# Swapping side chains on a minibinder against a DjlA-type domain

The target was a Myxococcota protein annotated as containing a co-chaperone DjlA N-terminal domain. Its binding site was a largely helical surface, with a hydrophobic patch bordered by polar side chains.

Target sequence: MPHPQAMSMLRILAGLSWSDGVLAESERANLERLIGATALDDDERARASAWLSEAVVFDEKLVADLSENQRLATYQAAVRLAIGDLDLAEAERAFLEELRQALDIDADTAREIADGVSRPTG

Starting 69-residue minibinder: MTLDEFIEKGREDLKDDPELLSEFESYLERAEDEGPIQAALDAFIIVAASGGVSDEFIDDYNEFIRDNQ

Predicted complex (target, then binder):
């Protein structure tokens, strides 16, 4: 069954992973896990799998189809993926700010999300 | 698999990361508003993005989605 929102969310996360033009092995493994875990049909999975080998650029049109909850979940996933790199590149910081604005997430909410992800216990 | 069963699978998989478990559960609580498929997608994607999800839990998620579509 197609999940257009899932494809939009996955492509946004792929764009974050490719934000400096390089896909690190840990990021590739994470994207591969995300794609395999999402209940996509065969055509969707094939399209998403191409993102593991081809640079992906953020397209702000992707956010238009996302609900408010999906916007929050996408941003939260992006922050978790970026922090998990240990070496947060300037490109990733810029991507997250562009994404926050495109998703219409206010700065206080974005800070709460980032604080929740960064805290060692909670 | 029922929604309650999926939640219990998530609790077991995420038991060592209470912050992530709390976020997982928070999105699943929205199932009444969005439906269980969409809530599960939202909850699962942030957990999977963390890189801490086991292959077994990925299989559980796919089974849940398949059973509830």

All structures and binding outcomes here came from computer modelling, and none was measured.

Binder helix 3 covered the target's Met9, Leu13, Ala73 and Ala77, while helix 2 ran past the target's Asn69, Gln76 and Arg80. Each mutant was built from, and compared with, the best design so far, called the current lead. Swaps always refer to the binder, and the residues they touch belong to the target.

## Leu41Ile + Gln69His

Leu41, in helix 3, packed against the target's Ala6 and Met9, and the binder's terminal Gln69 touched Met1. With both swaps, the complex was predicted to form much less readily. No reliable pose emerged. Isoleucine branches closer to the backbone and may have fitted poorly, but the histidine could also have contributed.

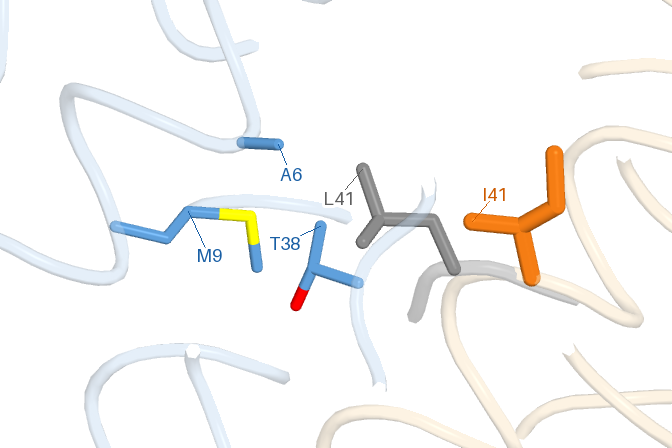
Leu41Ile overlaid on the earlier pose near target Ala6, Met9 and Thr38, with the old side chain gray, the new one orange and target residues blue. Here and below, any dashes link polar atoms that lie close in one sampled model; only those that persist from model to model count as bonds in the text.

## Asp17Leu + Asp42Ala

Asp17 sat in a loop without steady target contact, while Asp42, in helix 3, lay against Gln70 and Ala73. The predicted effect on binding was positive, and this mutant became the current lead. Leu17 found no steady partner, Ala42 kept Gln70, and the binder's Ile45 gained Ala73. Removing a charge beside the hydrophobic patch plausibly helped, though neither swap was tested alone.

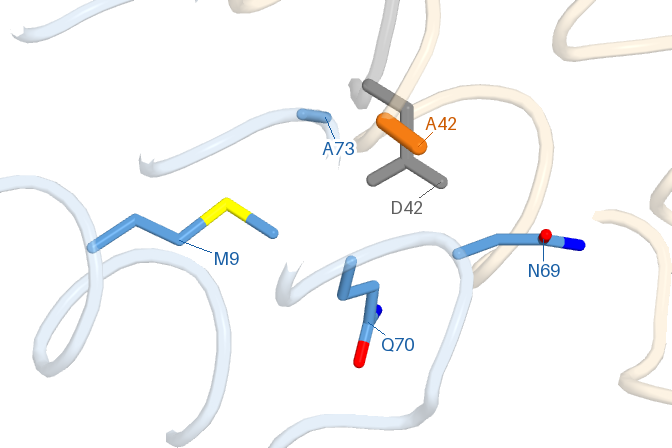
Asp42Ala beside target Met9, Asn69, Gln70 and Ala73.

## Leu20Met + Arg30Leu

In helix 2, Leu20 grazed Arg80 and Arg30 rested on the target's Asn69. Owing to these swaps, the modelled complex weakened greatly. Yet Met20 packed against Arg80, and Leu30 kept Asn69 and added a hydrogen bond through its backbone. The contacts did not explain the loss.

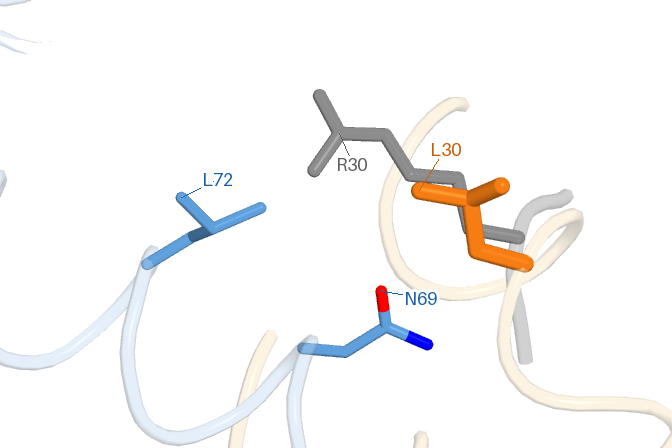
Arg30Leu beside target Asn69 and Leu72.

## Glu34Gln + Val53Phe

Glu34, in helix 2, hydrogen-bonded to the target's Ser67 and Asn69, while loop residue Val53 brushed Arg33. The pair was expected to weaken the complex sharply, and the mutant had no dependable pose. Glutamine keeps glutamate's shape without its charge, so those bonds may have needed a carboxylate, although the bulky phenylalanine was also a suspect.

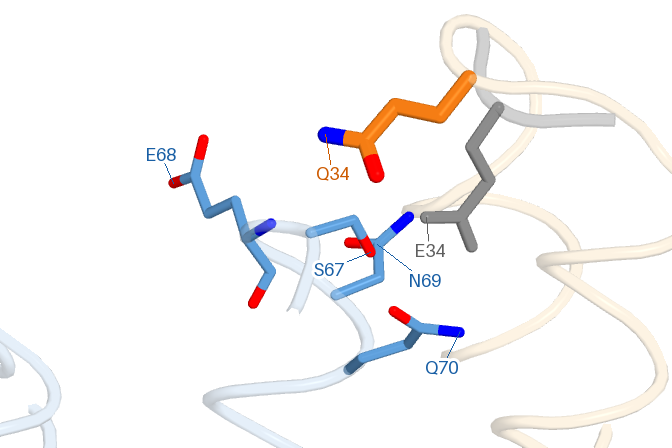
Glu34Gln overlaid on the earlier pose near target Ser67, Glu68, Asn69 and Gln70.

## Leu41Glu

Leu41 nestled against Gln5, Ala6 and Met9. The binder carrying glutamate there underperformed the current lead in predicted binding. Glu41 hydrogen-bonded to Gln70 instead, and the binder's Ile45 lost Met9. One polar bond apparently could not replace leucine's hydrophobic packing.

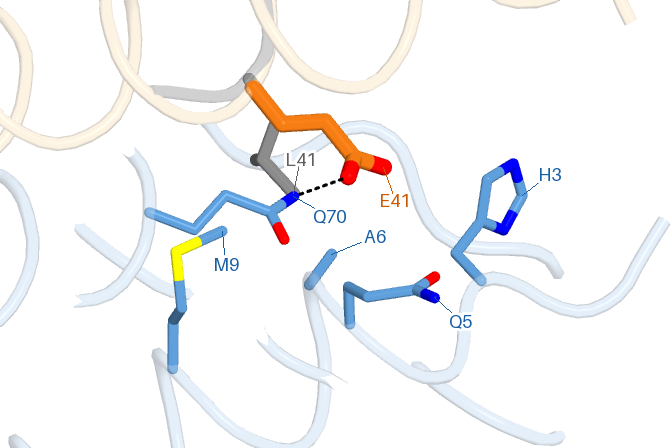
Leu41Glu among target His3, Gln5, Ala6, Met9 and Gln70.

## Glu34Ile + Tyr61Leu

Glu34 bonded to the target's Ser67 and Asn69, and Tyr61, in helix 4, only skimmed Ala39. When both were swapped, predicted binding fell steeply and no trustworthy pose remained. Isoleucine's side chain cannot hydrogen-bond, which offered a likely cause, though Leu61 could not be excluded.

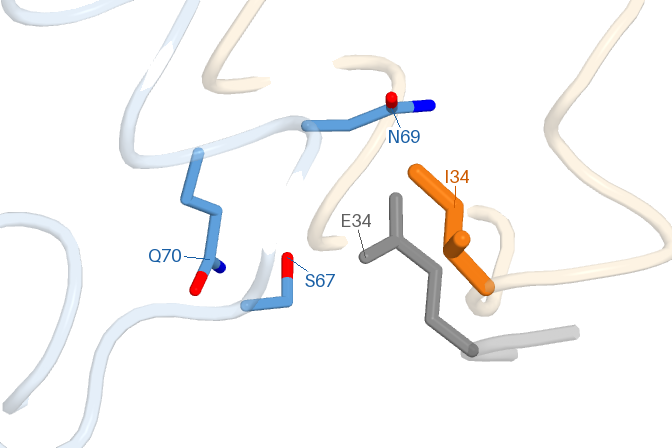
Glu34Ile near target Ser67, Asn69 and Gln70.

## Ser50Arg + Gln69Lys

Ser50, in helix 3, lay just within reach of Arg80, and the binder's Gln69 touched Met1. With these swaps, the complex was predicted to form less readily. Lys69 retained Met1, and Arg50 packed against Arg80. Bringing two positive charges together may have outweighed the added contact.

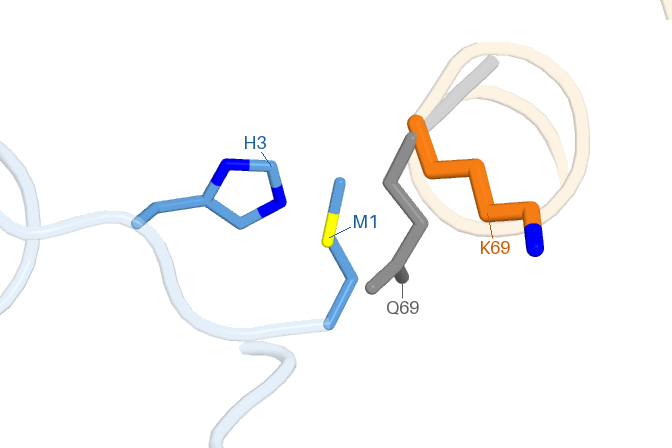
Gln69Lys beside target Met1 and His3.

## Glu19Ile + Arg30Glu

In helix 2, Glu19 touched Pro120 and Arg30 leaned on the target's Asn69. The computed effect on binding was strongly negative. Glu30 gained a hydrogen bond to Asn69, but Ile19 scarcely reached Gly116 and Pro120, and the binder's Ile45 lost Leu13 and Ala73. Looser central packing may have been responsible, with either swap the trigger.

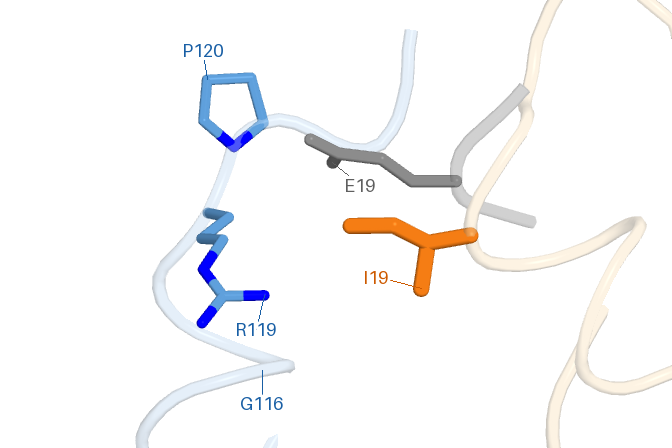
Glu19Ile near target Gly116, Arg119 and Pro120.

## Glu23Ser + Tyr27Trp

Both helix 2 residues hydrogen-bonded to Gln76. Tyr27 also bonded to the backbone of Leu72 and Ala73 and packed against them and the target's Asn69. Owing to the two swaps, the modelled complex became far weaker. Ser23 kept its bond, but Trp27 made none, and the binder's Ile45 and Ile46 lost packing. The larger ring, lacking a hydroxyl, probably seated poorly.

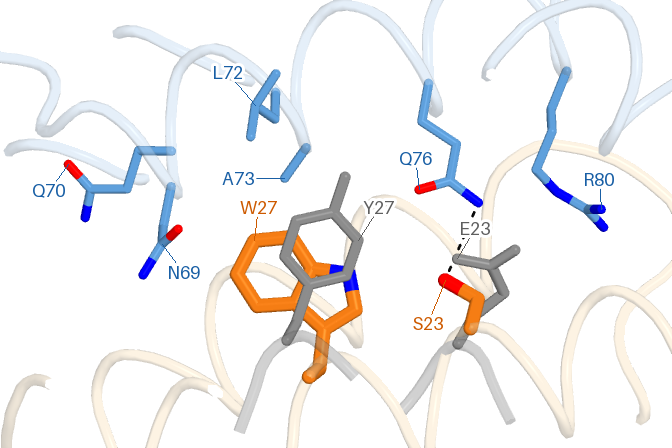
Tyr27Trp and Glu23Ser facing target Asn69, Gln70, Leu72, Ala73, Gln76 and Arg80.

## Glu34Ala

This swap alone removed the carboxylate that bonded to the target's Ser67 and Asn69. It was expected to weaken the complex severely. Ala34 hardly reached Ser67, and the binder's Ile45 slipped off Leu13 and Ala73. Together with the glutamine and isoleucine mutants, this suggested that Glu34 was an anchor that helped position the hydrophobic centre.

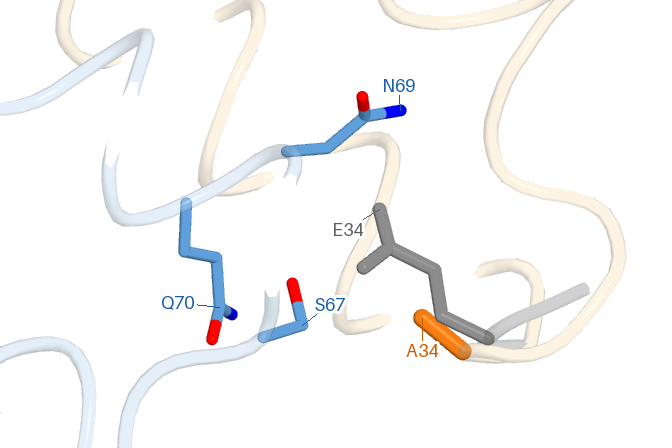
Glu34Ala near target Ser67, Asn69 and Gln70.

## Glu23Ser

Glu23, hydrogen-bonded to Gln76, was now swapped by itself. This mutant outperformed the current lead in predicted binding and replaced it. Ser23 preserved the bond, while the binder's Glu19 gained a salt bridge to Arg80 and contact with Gly116. A short, neutral side chain may have bonded to Gln76 with less crowding. The result also implicated Trp27 in the earlier double mutant's loss.

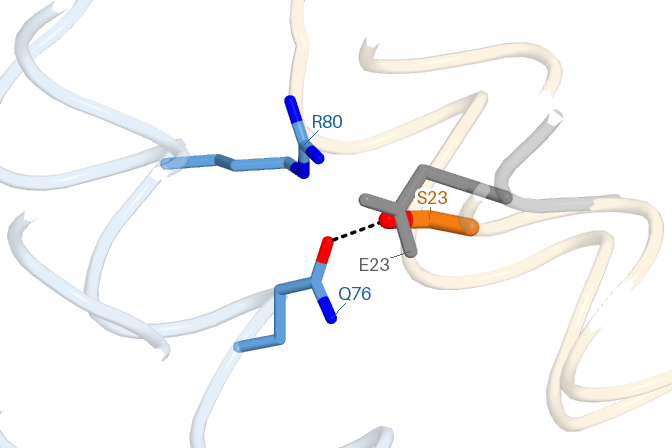
Glu23Ser beside target Gln76 and Arg80.

## Glu19Met + Leu20Tyr

Glu19 paired with Arg80 and touched Gly116, while Leu20 grazed Arg80. With both swaps made, predicted binding dropped sharply. Met19 moved to Pro120, Tyr20 packed on Arg80, and the binder's Tyr27 lost its bonds to the target's Asn69 and Leu72. The salt bridge may have been given up for too little, or extra bulk at position 20 may have shifted helix 2.

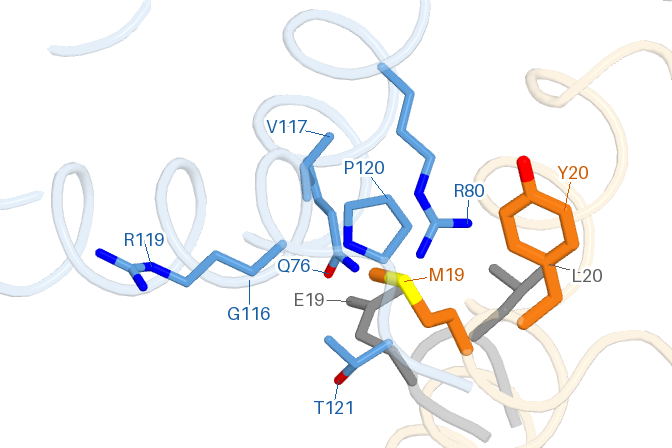
Glu19Met and Leu20Tyr near target Gln76, Arg80, Gly116, Val117, Arg119, Pro120 and Thr121.

## Ile45Phe + Ile65Tyr

Ile45, in helix 3, covered Met9, Leu13, Ala73 and Ala77, and Ile65, in helix 4, touched Ala39. With two aromatics in their place, the complex was predicted to form far less readily. Phe45 reached Leu10 and Leu34 but left Ala73, Tyr65 bonded to Pro2's backbone, and the binder's Phe44 lost Thr38. The rings may have displaced a snug interface despite their new contacts.

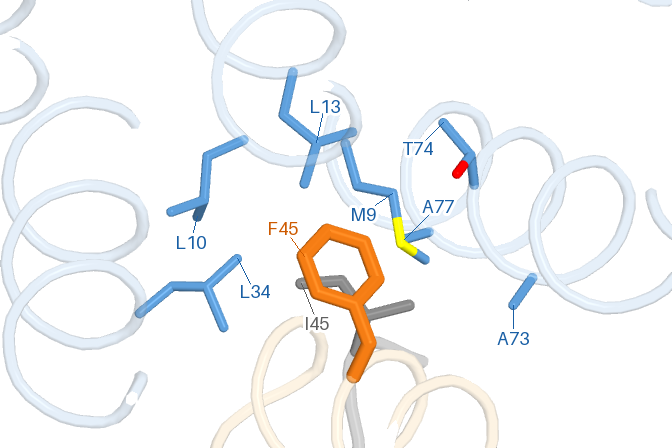
Ile45Phe among target Met9, Leu10, Leu13, Leu34, Ala73, Thr74 and Ala77.

## Ile58Met

Ile58, in helix 4, rested on Ala37. The computed effect of methionine on binding was negative. Met58 touched the same residue, so the contacts offered no explanation, although a more flexible side chain can cost more to hold in place.

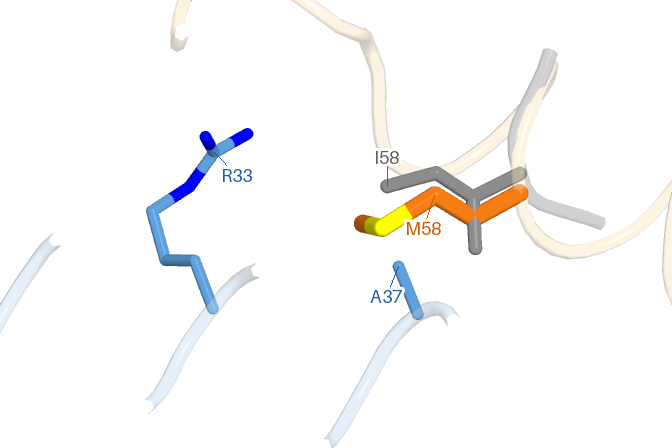
Ile58Met beside target Arg33 and Ala37.

## Glu19Phe + Gln69Asn

Glu19 held its salt bridge to Arg80 and touched Gly116, whereas the binder's Gln69 now had no steady partner. Owing to these swaps, the modelled complex strengthened, and the mutant became the current lead.

Phe19 spread across Ile113, Gly116, Val117 and Gly122. The binder's Leu17 met Thr121 and Gly122, and its Leu20 formed a backbone-to-backbone hydrogen bond with Gly122. The binder's new Asn69 only brushed Met1, so the ring was the likelier contributor, though it was never tested alone. Its broad face seemed to cover a surface that isoleucine and methionine had not, offsetting the loss of the salt bridge and several of Tyr27's hydrogen bonds.

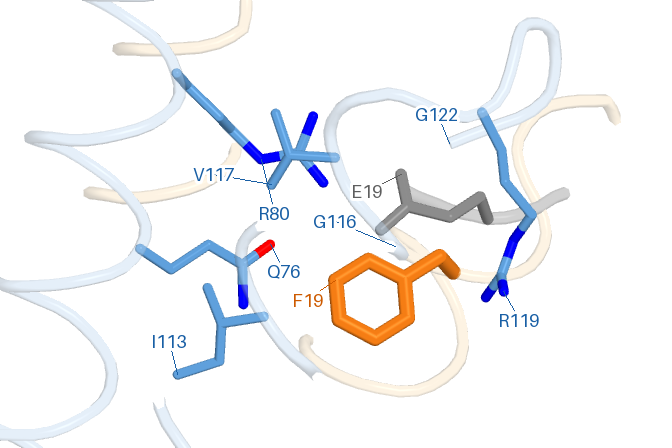
Glu19Phe near target Gln76, Arg80, Ile113, Gly116, Val117, Arg119 and Gly122.

## Ser23Glu + Gly52Lys

Ser23 bonded to Gln76, and loop residue Gly52 had no steady contact. The pair was expected to weaken the complex. Glu23 kept Gln76 and added a salt bridge to Arg80, and Lys52 bonded to Thr121. However, the binder's Leu17 and Pro18 lost the target's C-terminal tail, whose packing was perhaps worth more than the new polar bonds.

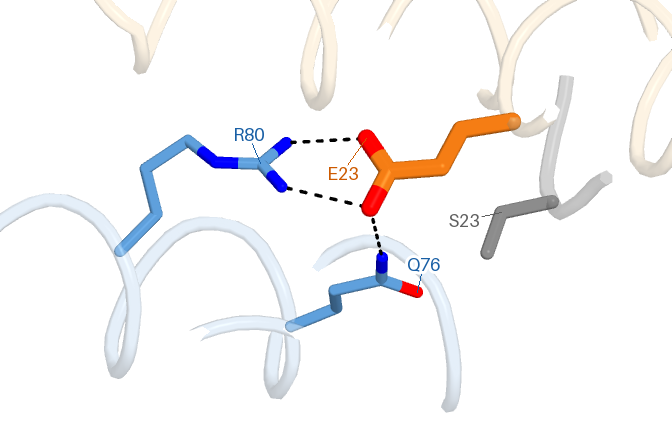
Ser23Glu beside target Gln76 and Arg80.

## Leu17Gln + Asn69Ile

Leu17 packed against Thr121 and Gly122, and the binder's Asn69 grazed Met1. The binder carrying both swaps fell short of the current lead in predicted binding. Gln17 only skimmed Thr121, and Ile69 had no steady partner. Losing hydrophobic cover over the tail seemed the more probable cause.

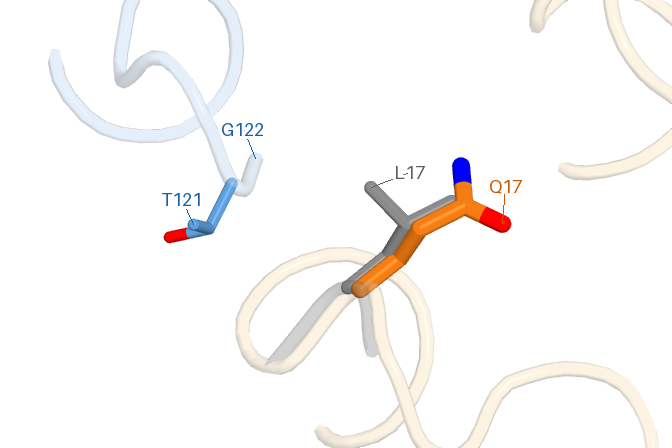
Leu17Gln near target Thr121 and Gly122.

## Ser23Glu + Asn62Lys

Ser23 bonded to Gln76, while Asn62, in helix 4, lightly touched Ala37 and Ala39. When both were swapped, predicted binding went down. Glu23 again paired with Arg80 as the binder's Leu17 and Pro18 left the tail. Lys62 bonded to Gly36's backbone but approached the target's Arg45, so repulsion may have added to the loss.

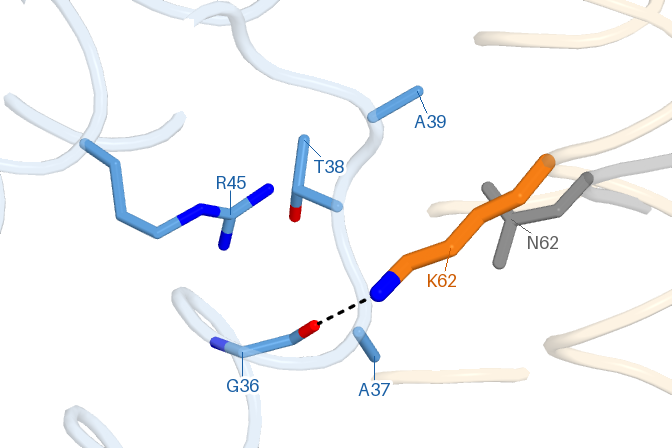
Asn62Lys near target Gly36, Ala37, Thr38, Ala39 and Arg45.

## Leu3Tyr + Ser23Glu

Leu3, in helix 1, had no steady target contact, and Ser23 bonded to Gln76. With these swaps, the complex was predicted to form less readily. Tyr3 stayed out of the interface, while Glu23 again gained Arg80 and the binder's Leu17 and Pro18 again lost the tail. The same pattern with three different partner swaps pointed to glutamate as the cause.

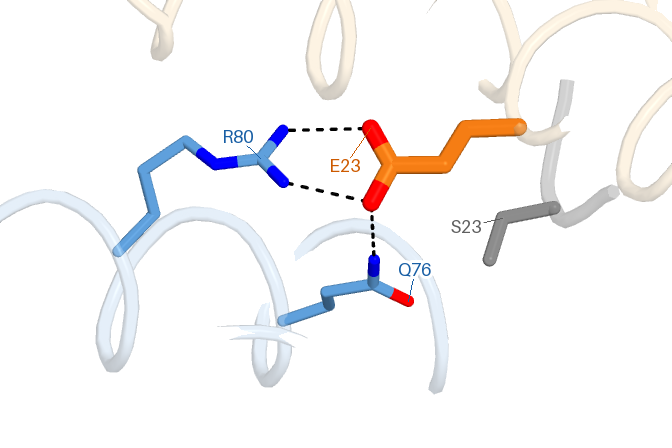
Ser23Glu facing target Gln76 and Arg80.

## What the target favored

The best design carried Asp17Leu + Glu19Phe + Glu23Ser + Asp42Ala + Gln69Asn. It was predicted to bind far better than the starting binder, with a confidently modelled interface.

Final sequence: MTLDEFIEKGREDLKDLPFLLSSFESYLERAEDEGPIQAALAAFIIVAASGGVSDEFIDDYNEFIRDNN

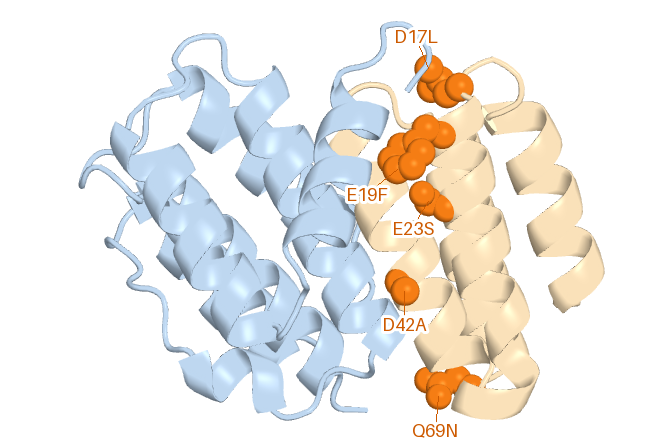
The whole final complex, with the target pale blue, the binder pale orange and side chains that differ from the start as orange spheres.

The predictions favored an aliphatic centre on binder helix 3: Leu41 against the target's Ala6 and Met9, Ile45 over Met9, Leu13, Ala73 and Ala77, and a small, neutral Ala42 beside them. The binder's Phe44, Ile46 and Ala49 extended this surface but were never varied, and its Ile58 suited the target's Ala37 better than methionine did.

Along helix 2, the models preferred Glu34's carboxylate near the target's Ser67, Tyr27 against Leu72 and Ala73, and a short Ser23 bonding to Gln76. The binder's aromatic Phe19 and hydrophobic Leu17 appeared to secure the target's C-terminal region, from Ile113 to Gly122.

The predictions argued against charge at binder position 41, tryptophan at 27, glutamate at 23 and replacing Glu34. On evidence from paired swaps only, they also disfavored extra bulk at 20 or 45, replacing Arg30, and positive charges near the target's Arg45 or Arg80. New hydrogen bonds and salt bridges did not improve predicted binding when they came at the expense of hydrophobic packing.